The binder covers one face of a beta sheet in a PepSY domain-containing protein from Bacillaceae. This surface includes an exposed tryptophan, a glycine-rich strand, several acidic side chains, the neighbouring loops and part of a helix. The binder is a helical miniprotein of 90 residues.

Target sequence: MNSCNHIEKDTISKRAKETAVEFMKEKENINFVPKDVEYTNAVGGGTVWVEGYDKEEPSQKYSVTVNYEDDKYTVGGVGSGDEVKTDQE

Starting binder sequence: MLRELLEEIIDLAREFEPAFAPYGVRFNFEEYEEAKEEADSPDARRRFARLALNVLYVLYHVYRRHPEVRPIFERAEEQIQALVEKLEAQ

A model of the two together, with the target as the first chain:
């Protein structure tokens, strides 16, 4: 049944955040708090970036790359979630 | 054959991770090695493509936020593209 498309973003967001939280706890020993999910234009399968921070050190921001395909969510990597600096004086 | 291409993309990620370490990049190599274990499966070509795309997306997110890494990112992109072309030649 392909008629469930309208629920996909809520499911993707929830599952990606859960996947990122588990990965960060298991592999990085970080209590990661997800704040936002950015969707990419990946074709044939989805990739999102889950933005968030370390609960124990909230100034430590991370971006977790999560791939999803056929209801499987996997982490591809982590990077700094630091904001791009605007033109500073 | 496809196992070797999977090994090459993983090795490429290992070579580039230190260049992006100041930006907090760490690849999930355990997941990448799992893809290699399925290199003889009918899905192996798709798994390679997804791994290549994943490596690029992890690095691209850094490039978007830190454009000073452009030369390093472009080198990684070029090398990954070369591996994709090897896959397509098979």
């Amino acid at each position: 049944m392909n008629s469930c498309n309208h629920i996909e973003k809520d499911t993707i967001s929830k599952r990606a955040k859960e996947t990122a939280v588990e990965f960060m706890k298991e592999k990085e020993n970080i209590n990661f708090v997800p704040k936002d999910v950015e969707y990419t234009n990946a074709v044939g399968g989805g990739t999102v970036w889950v933005e968030g921070y370390d609960k124990e050190e909230p100034s430590q921001k991370y971006s977790v790359t999560v791939n999803y395909e056929d209801d499987k969510y996997t982490v591809g990597g982590v990077g700094s979630g630091d904001e791009v600096k605007t033109d500073q004086e | 054959m496809l196992r070797e291409l999977l090994e090459e993309i993983i090795d490429l990620a290992r070579e580039f991770e230190p260049a992006f370490a100041p930006y907090g990049v760490r690849f999930n190599f355990e997941e990448y090695e799992e893809a290699k274990e399925e290199a003889d499966s009918p899905d192996a070509r798709r798994r390679f493509a997804r791994l290549a795309l994943n490596v690029l997306y992890v690095l691209y997110h850094v490039y978007r936020r830190h454009p000073e890494v452009r030369p390093i990112f472009e080198r990684a992109e070029e090398q990954i593209q070369a591996l994709v072309e090897k896959l397509e030649a098979q």

A binder loop carrying Tyr23, Arg26 and Asn28 pairs its backbone with that of target Ser80, Val78 and Gly76, respectively. The binder's third helix crosses the sheet, from target Glu69 and Asp70 at one end to target Trp49, Glu38 and Glu51 at the other.

All structures and changes in binding reported here are predicted, not measured. Each mutant is made from and compared with the template, the best design so far, which at first is the starting sequence.

Mutant 1 changes Leu53 to Val and Asn54 to Glu in the third helix. It is level with the template by the score and is not kept. Neither residue at 53 holds a steady contact. Glu54 still rests on target Asn67 and Gly76 but lacks the hydrogen bond to Asn67, a loss that appears tolerable here.

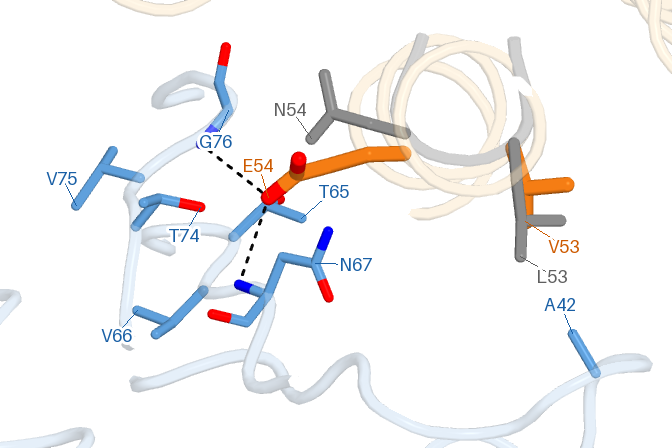
Asn54 to Glu and Leu53 to Val, with old side chains in gray, new ones in orange and target residues, including Asn67 and Gly76, in blue. Only one of the repeated predictions is pictured each time, with dashes for its possible hydrogen bonds; the text follows the consensus of the predictions, so the two can differ.

Mutant 2, Asn28 to Leu in the loop and His61 to Leu in the third helix, is far inferior by the score. In the template, Asn28 hydrogen bonds to the backbone of target Val75 and Gly76, and His61 to target Glu51 and Ser63. Leucine side chains cannot hydrogen bond, which may be the problem, but the mutant cannot be placed reliably on the target and neither mutation can be singled out.

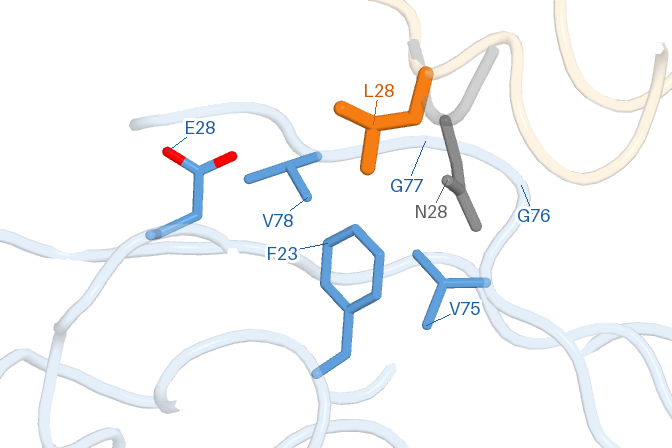
Asn28 to Leu, with target Phe23, Val75 and Gly76.

Mutant 3 pairs Arg26 to Val in the loop with Arg50 to Leu in the third helix, and by the score it is inferior. The arginines' salt bridges, to target Glu28 and Glu69 respectively, disappear. Val26 keeps its backbone bond to target Val78, while Leu50 only grazes the surface. Binder Asn54 also loses its packing against target Asn67.

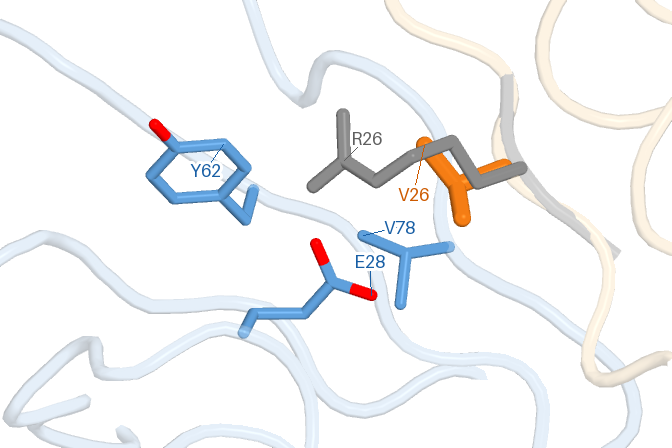
Arg26 to Val, with target Glu28, Tyr62 and Val78.

Mutant 4 carries Arg46 to His and Leu53 to Met, both in the third helix. The score is essentially unchanged, so the template stays. His46 hydrogen bonds to target Glu69, where arginine forms salt bridges with Glu69 and Asp70. Met53 reaches target Val43, and this hydrophobic contact may offset the lost charge pairing.

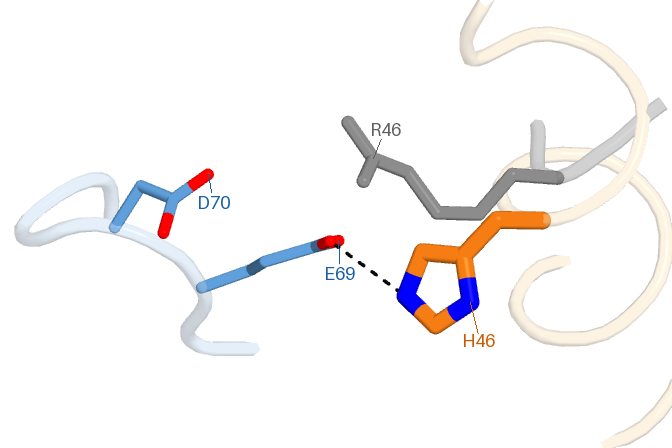
Arg46 to His, with target Glu69 and Asp70.

In mutant 5, Arg26 to Lys comes with Arg64 to Lys, late in the third helix. It ties with the template, which is retained. Lys26 preserves the salt bridge to target Glu28, and Lys64 preserves the one to target Glu38 while also touching Trp49. Either long, positive side chain seems to serve at these sites.

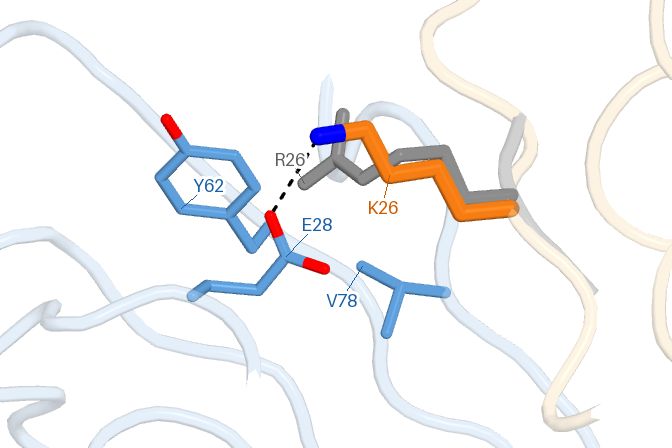
Arg26 to Lys, with target Glu28 and Val78.

Mutant 6 changes Arg26 to Met and, in the second helix, Glu31 to Leu. It is comparable by the score and is set aside. Met26 gives up the salt bridge but lies against target Glu28 and Val78, and Leu31 touches target Thr74 as the glutamate does. A long, flexible side chain at 26 may therefore be enough even without a charge.

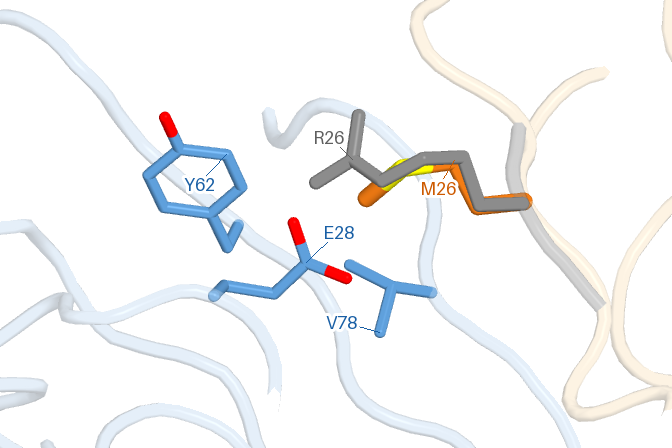
Arg26 to Met, with target Glu28 and Val78.

With Tyr57 to Phe and Arg65 to Lys in the third helix, mutant 7 scores about the same and does not replace the template. Phe57 covers target Thr40, Thr47 and Trp49 just as tyrosine does, so the hydroxyl looks dispensable. Lys65 exchanges hydrogen bonds to the backbone of target Gly81 and Asp82 for a salt bridge with target Glu51.

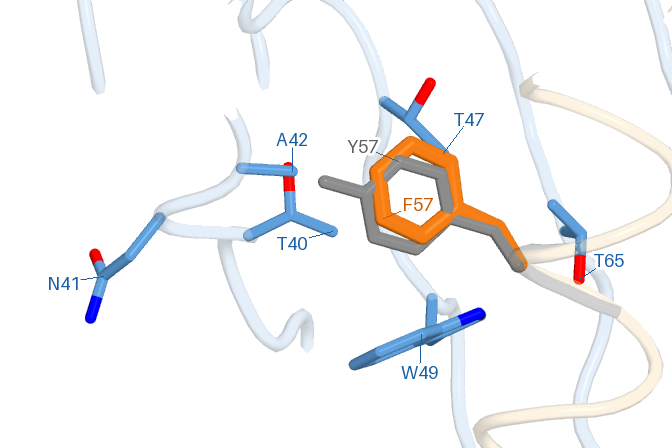
Tyr57 to Phe, with target Thr40, Thr47 and Trp49.

Mutant 8 combines Arg26 to Ile with Arg47 to Ala in the third helix and is inferior by the score. Ala47 removes a positive charge near target Lys72, which would be expected to help. However, Ile26 no longer reaches target Glu28, and binder Tyr32 loses its hold on target Gly76. Isoleucine, like valine, branches close to the backbone, a shape that may suit position 26 poorly.

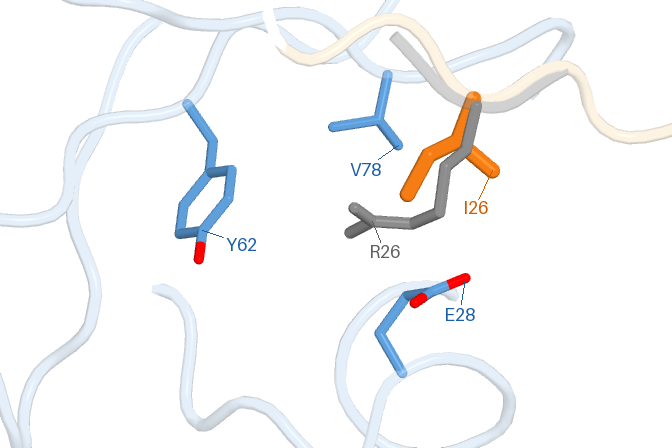
Arg26 to Ile, with target Glu28, Tyr62 and Val78.

Mutant 9 has Asn28 to Thr and Tyr57 to Thr. The score marks it as inferior. Thr28 touches target Val75 and Gly76 without hydrogen bonding to their backbone, and binder Tyr32 also lets go of that glycine. Thr57 keeps target Thr47 and Trp49 but loses Thr40. Disturbed strand pairing is a plausible cause, though the two mutations are not separated.

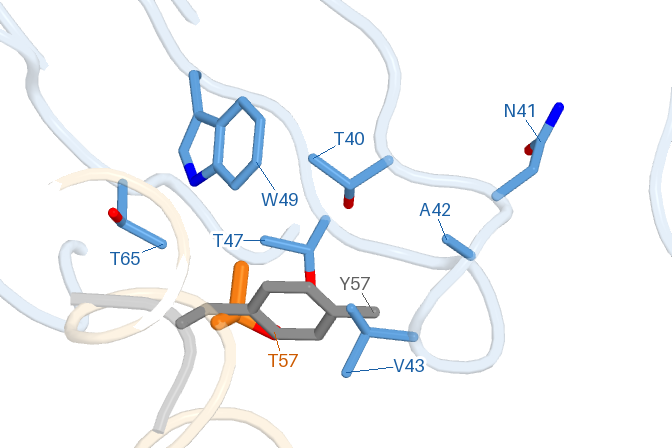
Tyr57 to Thr, with target Thr40, Thr47 and Trp49.

Mutant 10, Val58 to Thr and Arg65 to Thr in the third helix, is on a par with the template and is not carried forward. Thr58 has nearly the shape of valine, stays on target Gly77 and hydrogen bonds to target Thr65. The binder's own new Thr65 loses the arginine's contacts with target Gly81 and Asp82, suggesting that these are not essential.

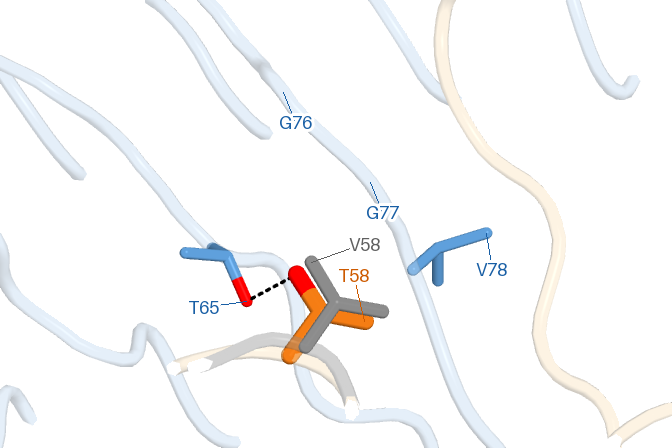
Val58 to Thr, with target Thr65 and Gly77.

Mutant 11 changes Asn54 to Asp and, in the fourth helix, Phe73 to Leu. It is inferior by the score. Asp54 still hydrogen bonds to target Asn67 but no longer packs against it, and binder Arg46 loses its salt bridge to target Glu69. Charge alone is a doubtful explanation, since glutamate at 54 is tolerated in mutant 1. Position 73 has no steady target contact, so any effect there may act through the binder's fold.

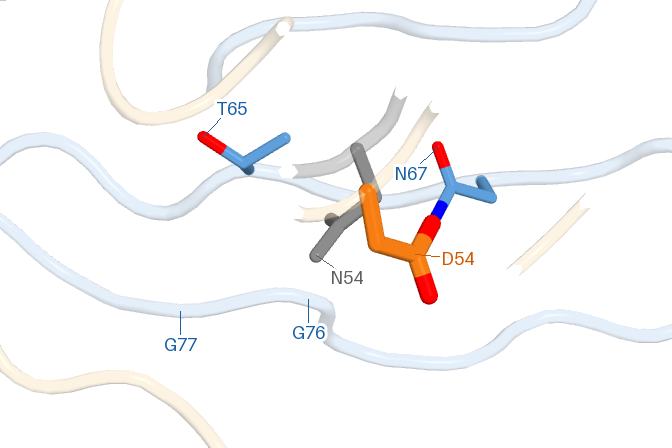
Asn54 to Asp, with target Asn67 and Gly76.

Gly24 to Met in the loop and Arg64 to His give mutant 12, which leaves the score about level and the template in place. Where glycine makes only faint contact, Met24 lies against target Tyr62 and Val78 and takes over from binder Tyr23 the backbone pairing with target Ser80. His64 loses the salt bridge to target Glu38. The gains and losses may cancel.

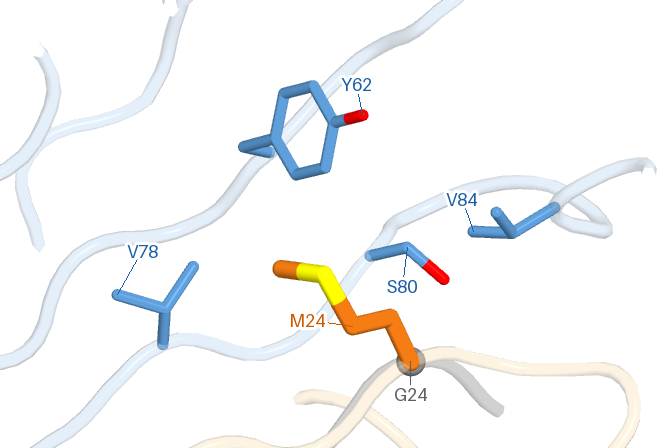
Gly24 to Met, with target Tyr62, Val78 and Ser80.

Mutant 13 carries Arg50 to Ala and Tyr57 to Ala. It is superior by the score and becomes the template. Ala50 gives up the salt bridge to target Glu69, and Ala57 gives up the ring's packing while keeping its backbone hydrogen bond to target Trp49. Nearby, binder Leu56 and Tyr60 gain contact with target Val43 and Ala42, respectively. Less bulk may let the helix settle against that target loop, but neither alanine is tested alone.

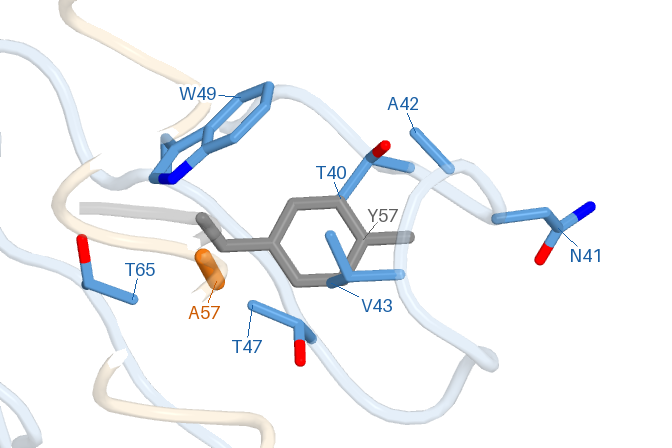
Tyr57 to Ala, with target Ala42, Val43, Thr47 and Trp49.

Mutant 14 changes Ala50 to Pro and Val58 to Gly, and by the score it is far inferior. No reliable complex emerges, so the new contacts are unknown. Proline and glycine both tend to destabilize a helix, and glycine also removes the side chain that covers target Thr65, Gly76 and Gly77. Either effect could contribute.

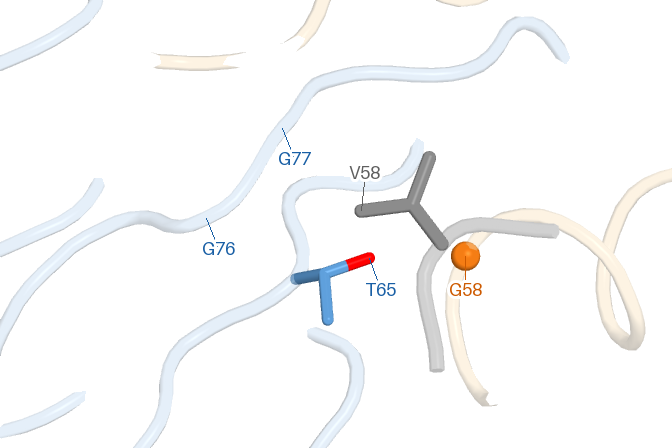
Val58 to Gly, with target Thr65, Gly76 and Gly77.

In mutant 15 the mutations are Leu53 to Ser and His61 to Lys. By the score it is superior, and both are kept. Leucine only brushes target Val43, whereas Ser53 hydrogen bonds to its backbone. Lys61 stays on target Trp49 and replaces hydrogen bonds to target Glu51 and Ser63 with salt bridges to Glu38 and Glu51. Lysine seems suited to an aromatic ring flanked by acids, although the serine may share the credit.

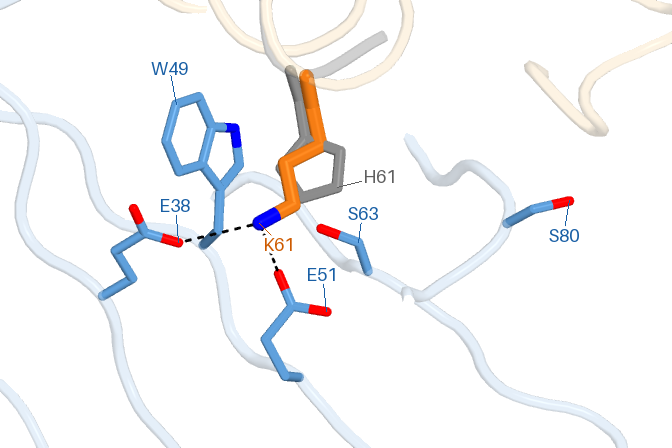
His61 to Lys, with target Glu38, Trp49 and Glu51.

Mutant 16, Asn28 to Gln and Arg65 to Lys, is far inferior to this new template by the score. Gln28, one methylene longer, keeps the backbone pairing with target Gly76 but loses the hydrogen bond to Val75. Binder Asn54 loses its bonds to the backbone of target Asn67 and Thr74. Lys65 trades a salt bridge with target Asp82 for a hydrogen bond to the Gly81 backbone. Since Lys65 is tolerated in mutant 7, on an earlier template, position 28 is the likelier cause.

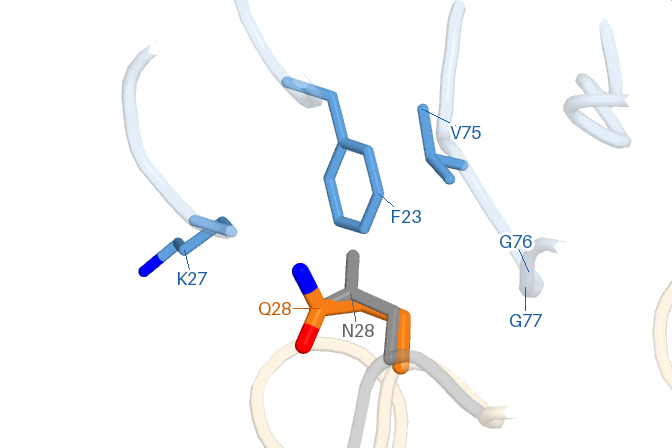
Asn28 to Gln, with target Phe23, Val75 and Gly76.

Mutant 17 pairs Arg26 to Val with Asn28 to Ser. It is inferior by the score, and by a wide margin. Val26 loses the salt bridge to target Glu28 and the packing against Val78, while Ser28 retains the hydrogen bonds to target Val75 and Gly76. The direction agrees with the other mutants branched at 26, but the contacts do not fully explain the size of the drop.

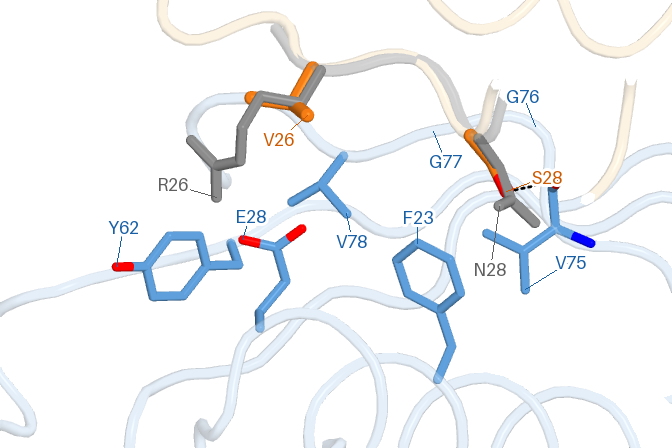
Asn28 to Ser and Arg26 to Val, with target Glu28, Val75, Gly76 and Val78.

Mutant 18 changes Leu56 to His and Tyr60 to Leu in the third helix. Superior by the score, it becomes the template. His56 keeps the contact with target Val43, hydrogen bonds to its backbone and also reaches Ala42. Leu60 withdraws from those residues but stays on target Trp49, and binder Ser53 gains a bond to the backbone of target Gly45. Together the mutations may give this target loop better polar partners.

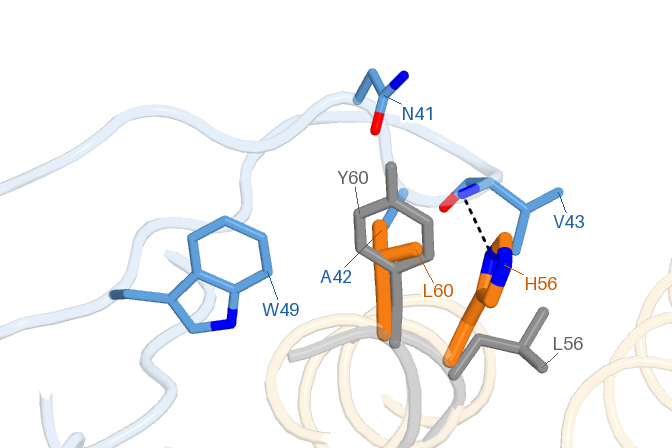
Tyr60 to Leu and Leu56 to His, with target Ala42, Val43 and Trp49.

Mutant 19 combines Glu31 to Phe with Glu88 to Arg in the fourth helix and is inferior by the score. Phe31 touches target Thr74 as glutamate does, and neither residue at 88 makes lasting contact with the target. Binder Asn54 loses its hydrogen bond to the backbone of target Asn67, but the contacts do not reveal which mutation is responsible.

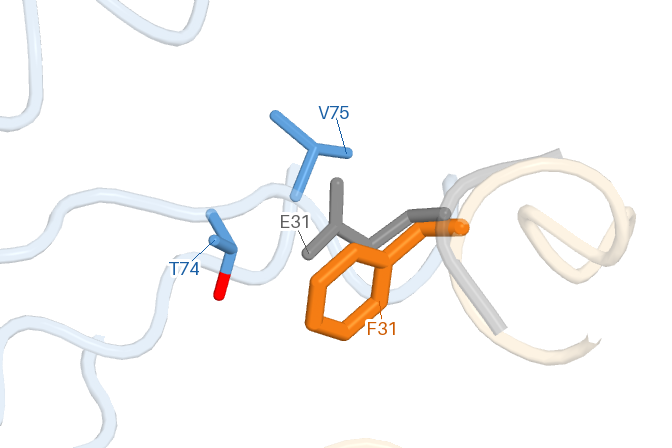
Glu31 to Phe, with target Thr74 and Val75.

The best design overall is mutant 18, which is far superior to the start by the score and has a confidently predicted interface. It carries Arg50 to Ala, Leu53 to Ser, Leu56 to His, Tyr57 to Ala, Tyr60 to Leu and His61 to Lys, all in the third helix.

Final binder sequence: MLRELLEEIIDLAREFEPAFAPYGVRFNFEEYEEAKEEADSPDARRRFAALASNVHAVLLKVYRRHPEVRPIFERAEEQIQALVEKLEAQ

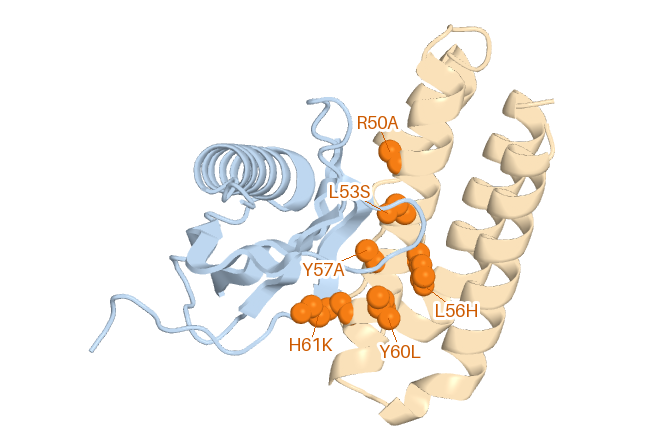
The whole final complex, with the target in pale blue, the binder in pale orange and the side chains that differ from the start as orange spheres.

The predictions favor a binder that pairs a loop with the target's glycine-rich strand and lays a helix across the sheet. Because the mutations come in pairs, preferences at single positions are inferences. In the binder loop, asparagine is favored at 28, where it bonds to the backbone of target Val75 and Gly76; every mutant that replaces it is inferior. Position 26 suits a long side chain, such as Arg, Lys or Met, that reaches target Glu28.

Along the binder's third helix, the predictions favor alanines at 50 and 57 together, with Ser53 and His56 hydrogen bonding to the target loop around Val43. Binder Asn54 bonds to target Asn67, and a valine-sized residue at 58 covers target Gly77. Binder Leu60, Lys61 and Arg64 gather around target Trp49, where the lysine meets target Glu38, Glu51 and Asp82. Binder positions 64 and 65 appear more forgiving.

The changes to avoid, by these predictions, are replacing binder Asn28, putting Val or Ile at 26, and introducing proline and glycine into the contact helix. The modelled target favors small side chains where that helix crosses the sheet, hydrogen bond partners for its exposed backbone, and positive charge beside its tryptophan.